Interviewer: What is the target, and where does the binder sit?

Designer: It is a LytR C-terminal domain-containing protein from a Gemmatimonadales bacterium, possibly just one domain of it. The site spans an arginine-rich helix, a strand and nearby loops. Everything said here about structure and binding comes from computed predictions, with nothing measured.

Interviewer: The target sequence is: MALLARRSPEPPRSATPAIPEPGRRITVEVLNGTPRPGAARAGTRLLRRRGIDVVFYGNADSAVSATEIIVRRGETARGREVRAALGVGRIVLATDTLRRVDVSVVLGPDFTPAGEFYP

The starting design, a 90-residue minibinder, is: EIYERRGFKFKIENDKIYEYDSDKKKFVPVFGKYNKPKGVRQPSLTQVEVLVEIFGKEEIISKIENALKDKSLDPFYKEYLKEIIELLKA

Folding the sequences together gives this model.
Amino acid sequence: MALLARRSPEPPRSATPAIPEPGRRITVEVLNGTPRPGAARAGTRLLRRRGIDVVFYGNADSAVSATEIIVRRGETARGREVRAALGVGRIVLATDTLRRVDVSVVLGPDFTPAGEFYP
Amino acid sequence: EIYERRGFKFKIENDKIYEYDSDKKKFVPVFGKYNKPKGVRQPSLTQVEVLVEIFGKEEIISKIENALKDKSLDPFYKEYLKEIIELLKA
């Protein structure tokens, strides 16, 4: 997929098994840890444009002072991929196999939504 | 009519597709509203791929188009569903 390339799907949706190898898609939840409404939606849109499979967005239980990218399962390299796609955040390893995501993103005030541009 | 594949359970009821949510122990709509207290669940691309394997992409596109007729769906969610349709048609 390209962000703006308007539905330029690179891989064909073929008759091969649709599921890539395990860990191929990074599944993510996006949680708003800021006082700003809409941050989780903005983060979700940004990450999806960069090929991340966001499966939940909502509010964090408490505010954070800076964005955290929490690796829940799999390799810490997944956290680096999510950070590269998001543009901000420190990577934390806090494995929790009961969560159904590879990475939890808790957005902090340092997150600037993509497409924020004012004259 | 329960369909099991790759750890997912799906059923069709009233021309809608439901997925079994093991945390809630109930079937919930795949393409409809299902909100949790702190946020919004969205179908994964992996789920969509499995559904296409089971039902074919034309059937899944049709189900998503029908879900898009619900005036109460959040516009942000509708945007995602439309992107899924475009991916399936490509």

The first trial changes the binder's serine 44 to valine and glutamate 49 to lysine. What happens?

Designer: It is predicted to bind far worse, with no reliable placement on the target. Ser44 only grazes target Asp53 and Val55, while Glu49 forms a salt bridge with target Arg25. Lysine may repel that arginine, but either mutation could be responsible.

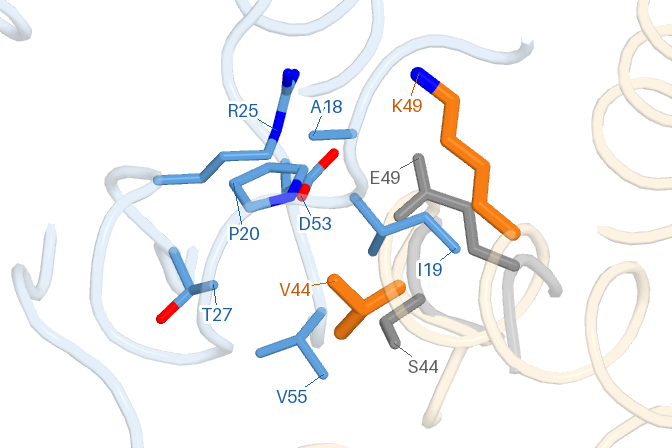
Glutamate 49 to lysine and serine 44 to valine near target Arg25, Asp53 and Val55, with old side chains gray, new ones orange and target residues blue. Only one of the repeated predictions is pictured each time, with dashes for its possible hydrogen bonds; the text counts only contacts that most of the models share.

Interviewer: What about serine 44 to aspartate with lysine 89 to arginine?

Designer: The pair comes out behind in the prediction, again without a dependable pose. Lys89 has no lasting target contact, so I suspect position 44, where aspartate would put a negative charge near target Asp53.

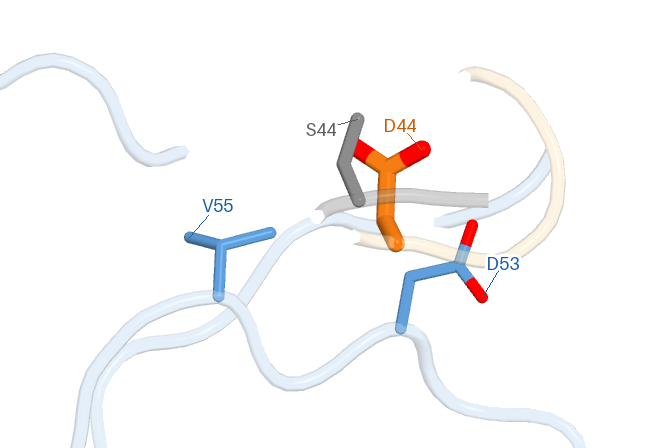
Serine 44 to aspartate, with target Asp53 and Val55.

Interviewer: And arginine 6 to lysine, valine 50 to alanine and glutamate 83 to serine?

Designer: The score is essentially unchanged. The pose shifts, but none of these positions steadily touches the target before or after.

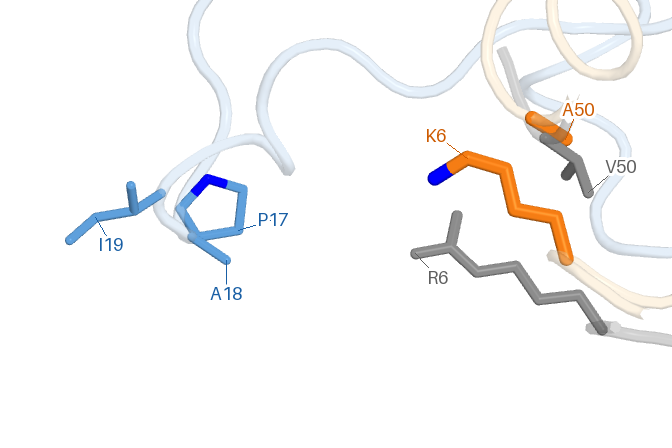
Arginine 6 to lysine and valine 50 to alanine, with target Pro17, Ala18 and Ile19.

Interviewer: Suppose arginine 6 to lysine comes with glutamate 49 to proline and leucine 88 to histidine?

Designer: The modelled interface deteriorates. The binder shifts: Lys6 meets target Pro22, Pro49 rests on Ile19, and His88 brushes it. Despite these and other gains, target Arg25 loses both its salt bridge and its packing with binder Leu45. Proline may also distort the binder's first helix.

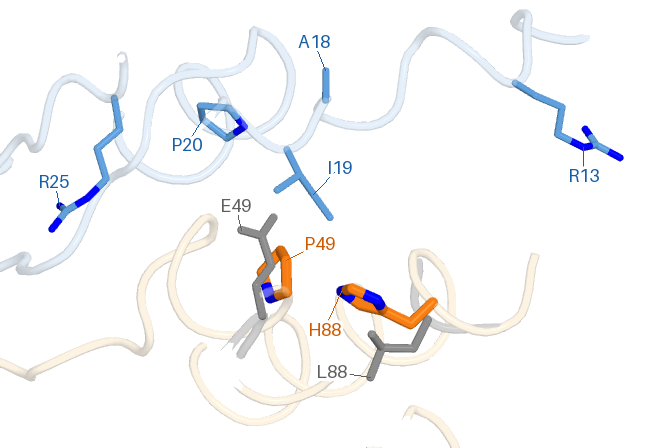
Glutamate 49 to proline and leucine 88 to histidine, with target Ile19, Pro20 and Arg25.

Interviewer: How about aspartate 15 to glycine, lysine 38 to threonine and glutamate 53 to lysine?

Designer: They finish level with the baseline in the prediction. In a shifted pose, Thr38 gives up lysine's salt bridge with target Asp61 but keeps the backbone hydrogen bond to Asn59, suggesting that the charge is dispensable. The other positions make no stable contact.

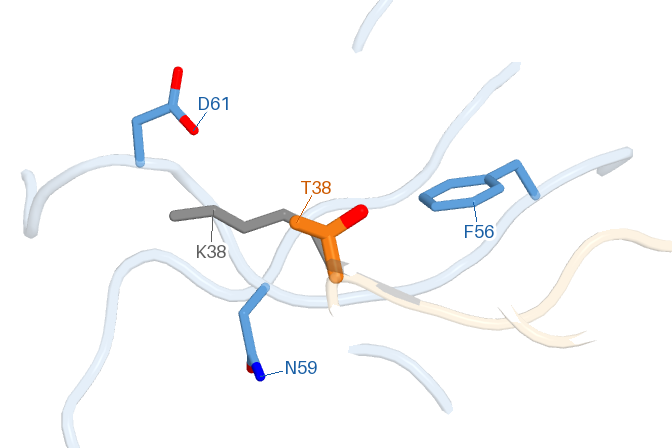
Lysine 38 to threonine, with target Phe56, Asn59 and Asp61.

Interviewer: What does leucine 87 to glutamine do?

Designer: It is predicted to bind better, and becomes the baseline. Neither side chain, on the binder's third helix, holds a target contact. The pose moves and binder Asp23 gains packing against target Arg100, but the contacts offer no clear explanation.

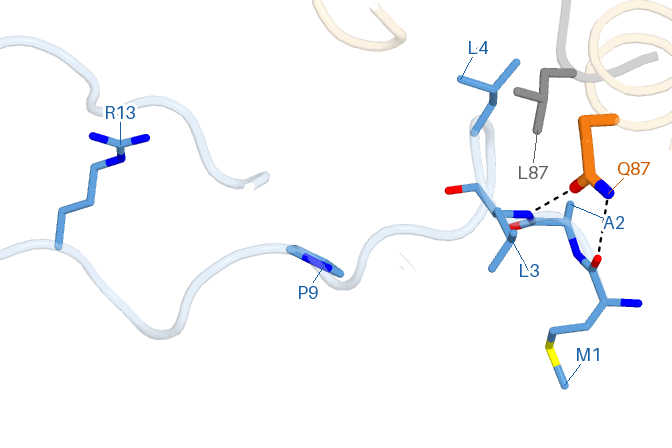
Leucine 87 to glutamine, with target Leu3, Leu4, Pro9 and Arg13.

Interviewer: Then arginine 5 to lysine, valine 28 to tyrosine and lysine 82 to glutamate?

Designer: The prediction hardly moves, so the baseline stays. Old and new side chains alike lack steady contact with the target.

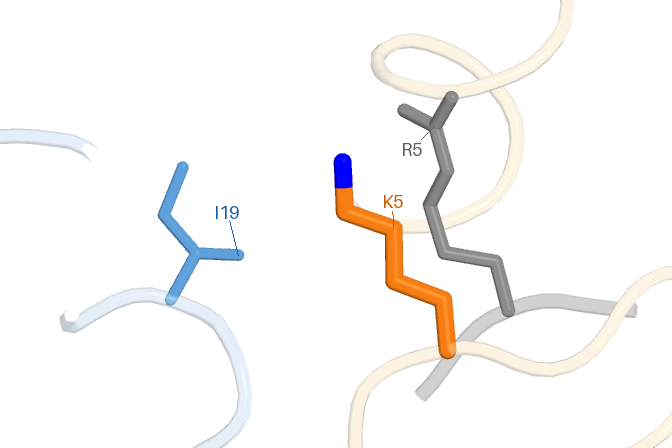
Arginine 5 to lysine, with target Ile19.

Interviewer: What follows from glycine 39 to glutamate, glutamate 79 to leucine and isoleucine 84 to glutamate?

Designer: That variant is far inferior by the score, and its position is uncertain. Gly39 lies lightly against target Phe56, Tyr57 and Gly58, where a side chain might not fit. Leucine cannot keep Glu79's salt bridge with target Arg45. Ile84 has no regular target contact, though a charge there might unsettle the fold.

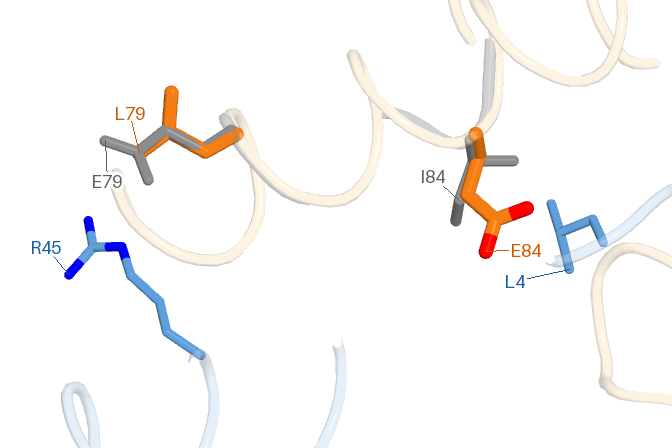
Glutamate 79 to leucine and isoleucine 84 to glutamate, laid onto the earlier pose, with target Leu4 and Arg45.

Interviewer: And valine 40 to leucine, phenylalanine 76 to tryptophan and glutamine 87 to glutamate?

Designer: Predicted binding is much worse, and no convincing pose emerges. In the baseline, Val40 meets target Tyr57 through both backbone and side chain, and Phe76 nestles against Arg41, Thr44, Arg45 and Tyr57. Larger residues may crowd these spots, though no mutation is isolated.

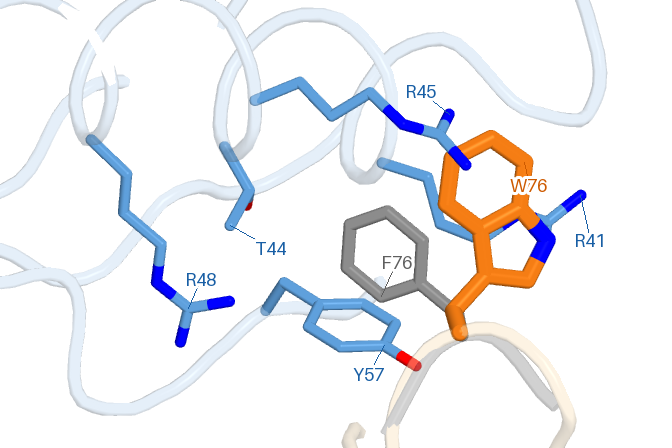
Phenylalanine 76 to tryptophan, laid onto the earlier pose, with target Arg41, Thr44, Arg45 and Tyr57.

Interviewer: What about arginine 5 to lysine with tyrosine 77 to alanine?

Designer: The modelled interface improves, and both mutations carry forward. Position 5 stays out of contact. Tyr77 has no consistent target partner, whereas Ala77 just reaches target Tyr57. Less bulk may let the binder's third helix settle closer, but alanine is not tested alone.

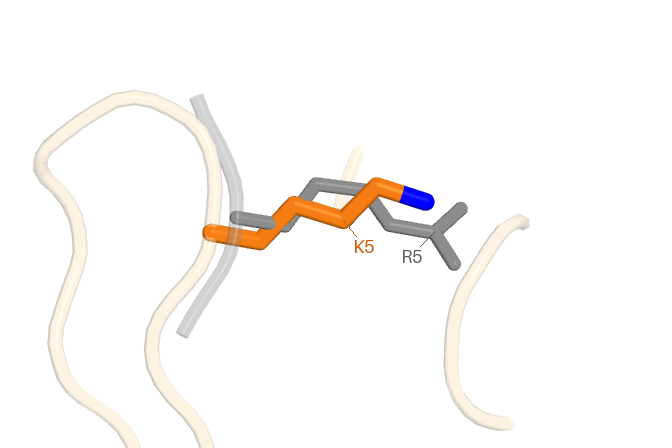
Arginine 5 to lysine, with no target residue close enough to draw.

Interviewer: Now glutamate 19 to aspartate, glutamate 79 to aspartate and tyrosine 80 to lysine?

Designer: These come out far behind in the prediction. The pose shifts, and Asp19 keeps the salt bridge with target Arg100, but the shorter Asp79 loses Arg45. Tyr80 lies against target Arg48, and lysine brings a like charge there. Its new bonds to target Asp53 and the Val54 backbone apparently cannot compensate.

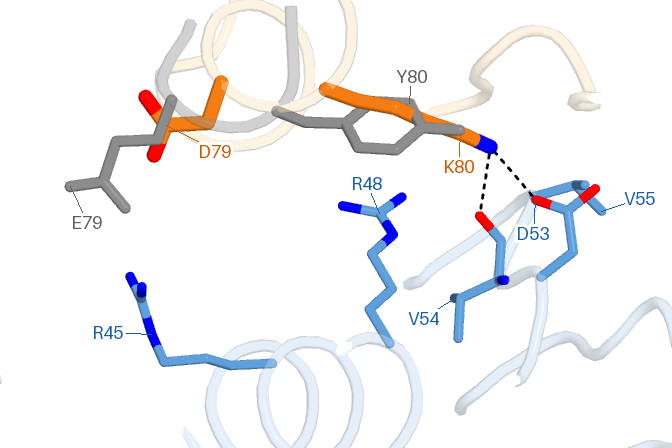
Tyrosine 80 to lysine and glutamate 79 to aspartate, with target Arg45, Arg48, Asp53 and Val54.

Interviewer: How do leucine 45 to valine, threonine 46 to glutamate and phenylalanine 76 to valine fare?

Designer: The combination is superior by the score and becomes the baseline. Val45 preserves the packing on target Arg25 and Asp53 and the backbone hydrogen bond to Asp53, which position 46 still only skims. Val76 keeps phenylalanine's partners, so no ring seems necessary.

Binder Arg41 and Gln47 now engage target Arg100, and binder Asp74 packs against target Arg41. Binder Gln42 stops packing on Tyr57, and Glu49's salt bridge disappears, so that bridge looks inessential. Smaller side chains may allow a better fit, but the credit cannot be divided.

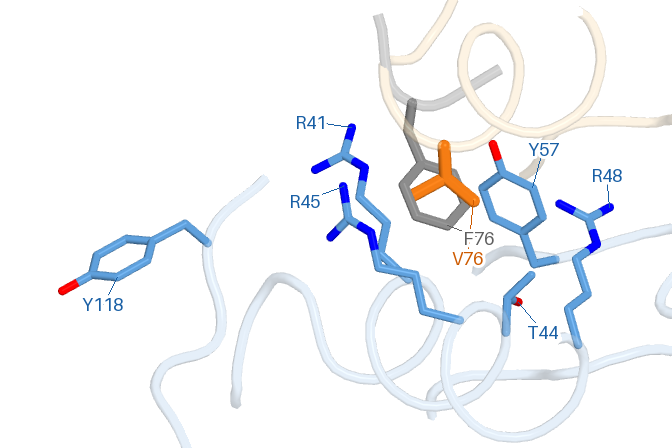
Phenylalanine 76 to valine, with target Arg41, Thr44, Arg45 and Tyr57.

Interviewer: What of proline 37 to glycine with valine 76 to arginine?

Designer: The modelled interface deteriorates sharply, leaving no trustworthy pose. Arginine would put a long, positive side chain where valine fits against target Arg41 and Arg45. Pro37 scarcely touches target Phe56, but glycine could loosen its loop.

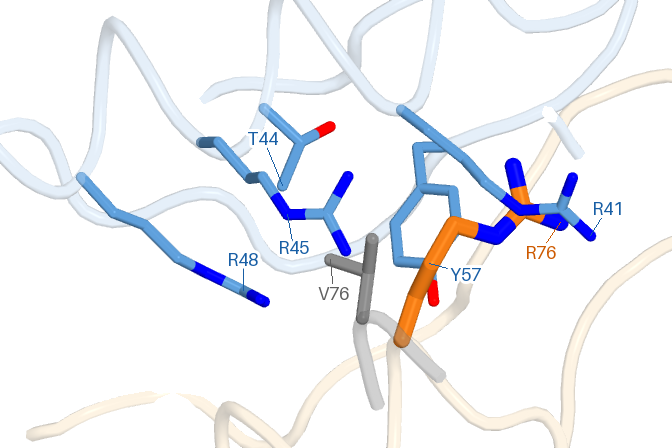
Valine 76 to arginine, laid onto the earlier pose, with target Arg41, Thr44, Arg45 and Tyr57.

Interviewer: And valine 48 to isoleucine?

Designer: It scores about the same and is not kept. Neither residue holds on to the target, and binder Val45's added contact with target Ile19 brings no evident benefit.

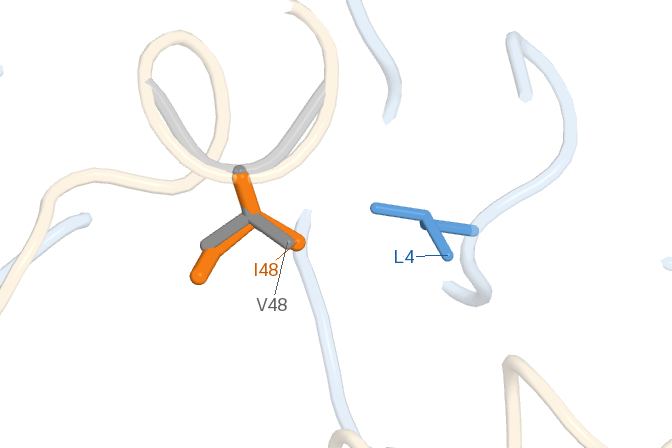
Valine 48 to isoleucine, with target Leu4.

Interviewer: What happens with arginine 41 to glutamine and tyrosine 80 to phenylalanine?

Designer: This design is predicted to bind worse. Binder Arg41 packs against target Arg100 despite their like charges, as arginines can. Glutamine merely brushes Val55 and Phe56, and binder Gln47 loses its hydrogen bond to Arg100. Phe80 still lies on target Arg48, so the losses at Arg100 seem the likelier cause.

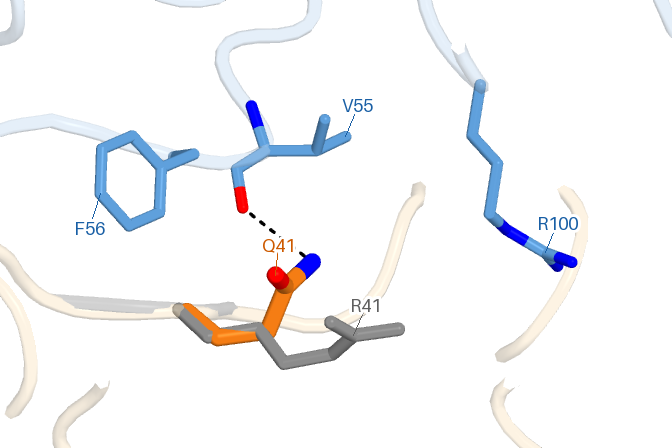
Arginine 41 to glutamine, with target Val55, Phe56 and Arg100.

Interviewer: And valine 40 to proline?

Designer: It falls far behind in the prediction. Proline still packs on target Tyr57, but the backbone hydrogen bond is gone, probably because proline has no amide hydrogen to donate. Binder Arg41 and Gln47 also lose target Arg100.

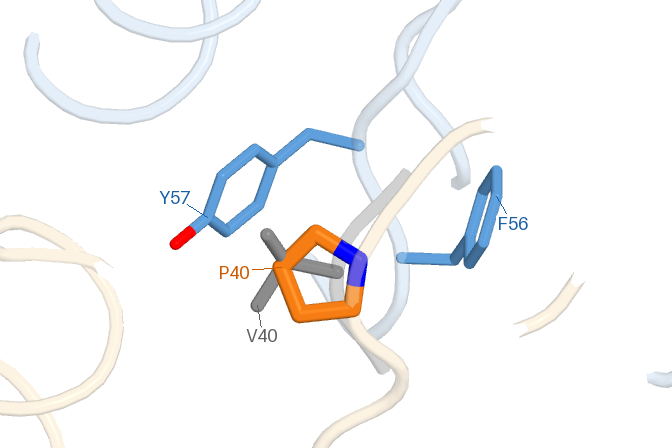
Valine 40 to proline, with target Phe56 and Tyr57.

Interviewer: Which design is best overall?

Designer: The one carrying arginine 5 to lysine, leucine 45 to valine, threonine 46 to glutamate, phenylalanine 76 to valine, tyrosine 77 to alanine and leucine 87 to glutamine. It is predicted to bind far better than the start, with a confidently modelled interface.

Its sequence is: EIYEKRGFKFKIENDKIYEYDSDKKKFVPVFGKYNKPKGVRQPSVEQVEVLVEIFGKEEIISKIENALKDKSLDPVAKEYLKEIIEQLKA

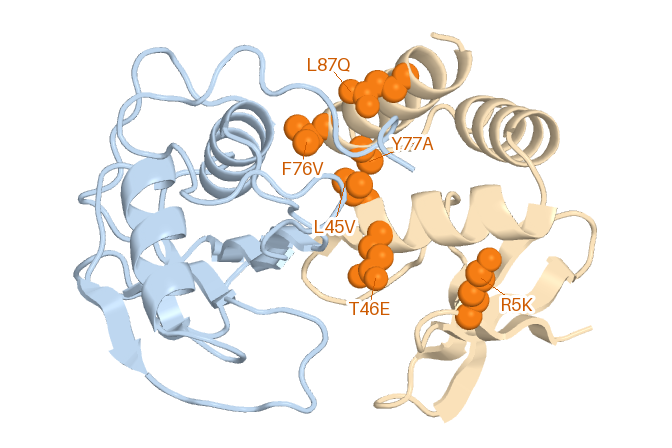
The final complex, with the target pale blue, the binder pale orange and side chains that differ from the start as orange spheres.

Interviewer: So what does this target want from a binder?

Designer: The predictions favor backbone pairing along its strand: binder Lys38, Val40 and Gln42 with target Asn59, Tyr57 and Val55. Against its helix, they favor compact, nonpolar Val76 beside small Ala77, acidic Asp74 and Glu79 facing target Arg41 and Arg45, and aromatic Tyr80 on Arg48. Binder Val45 supplies nonpolar packing at target Arg25 and Asp53, while binder Glu19, Arg41 and Gln47 meet Arg100 with a salt bridge, packing and a hydrogen bond.

The clearest thing to avoid is proline at binder position 40. Less certainly, since these mutations come in groups, the predictions disfavor tryptophan or arginine at 76, lysine at 80, lysine or proline at 49, and replacing Gly39, Arg41, Ser44 or Glu79.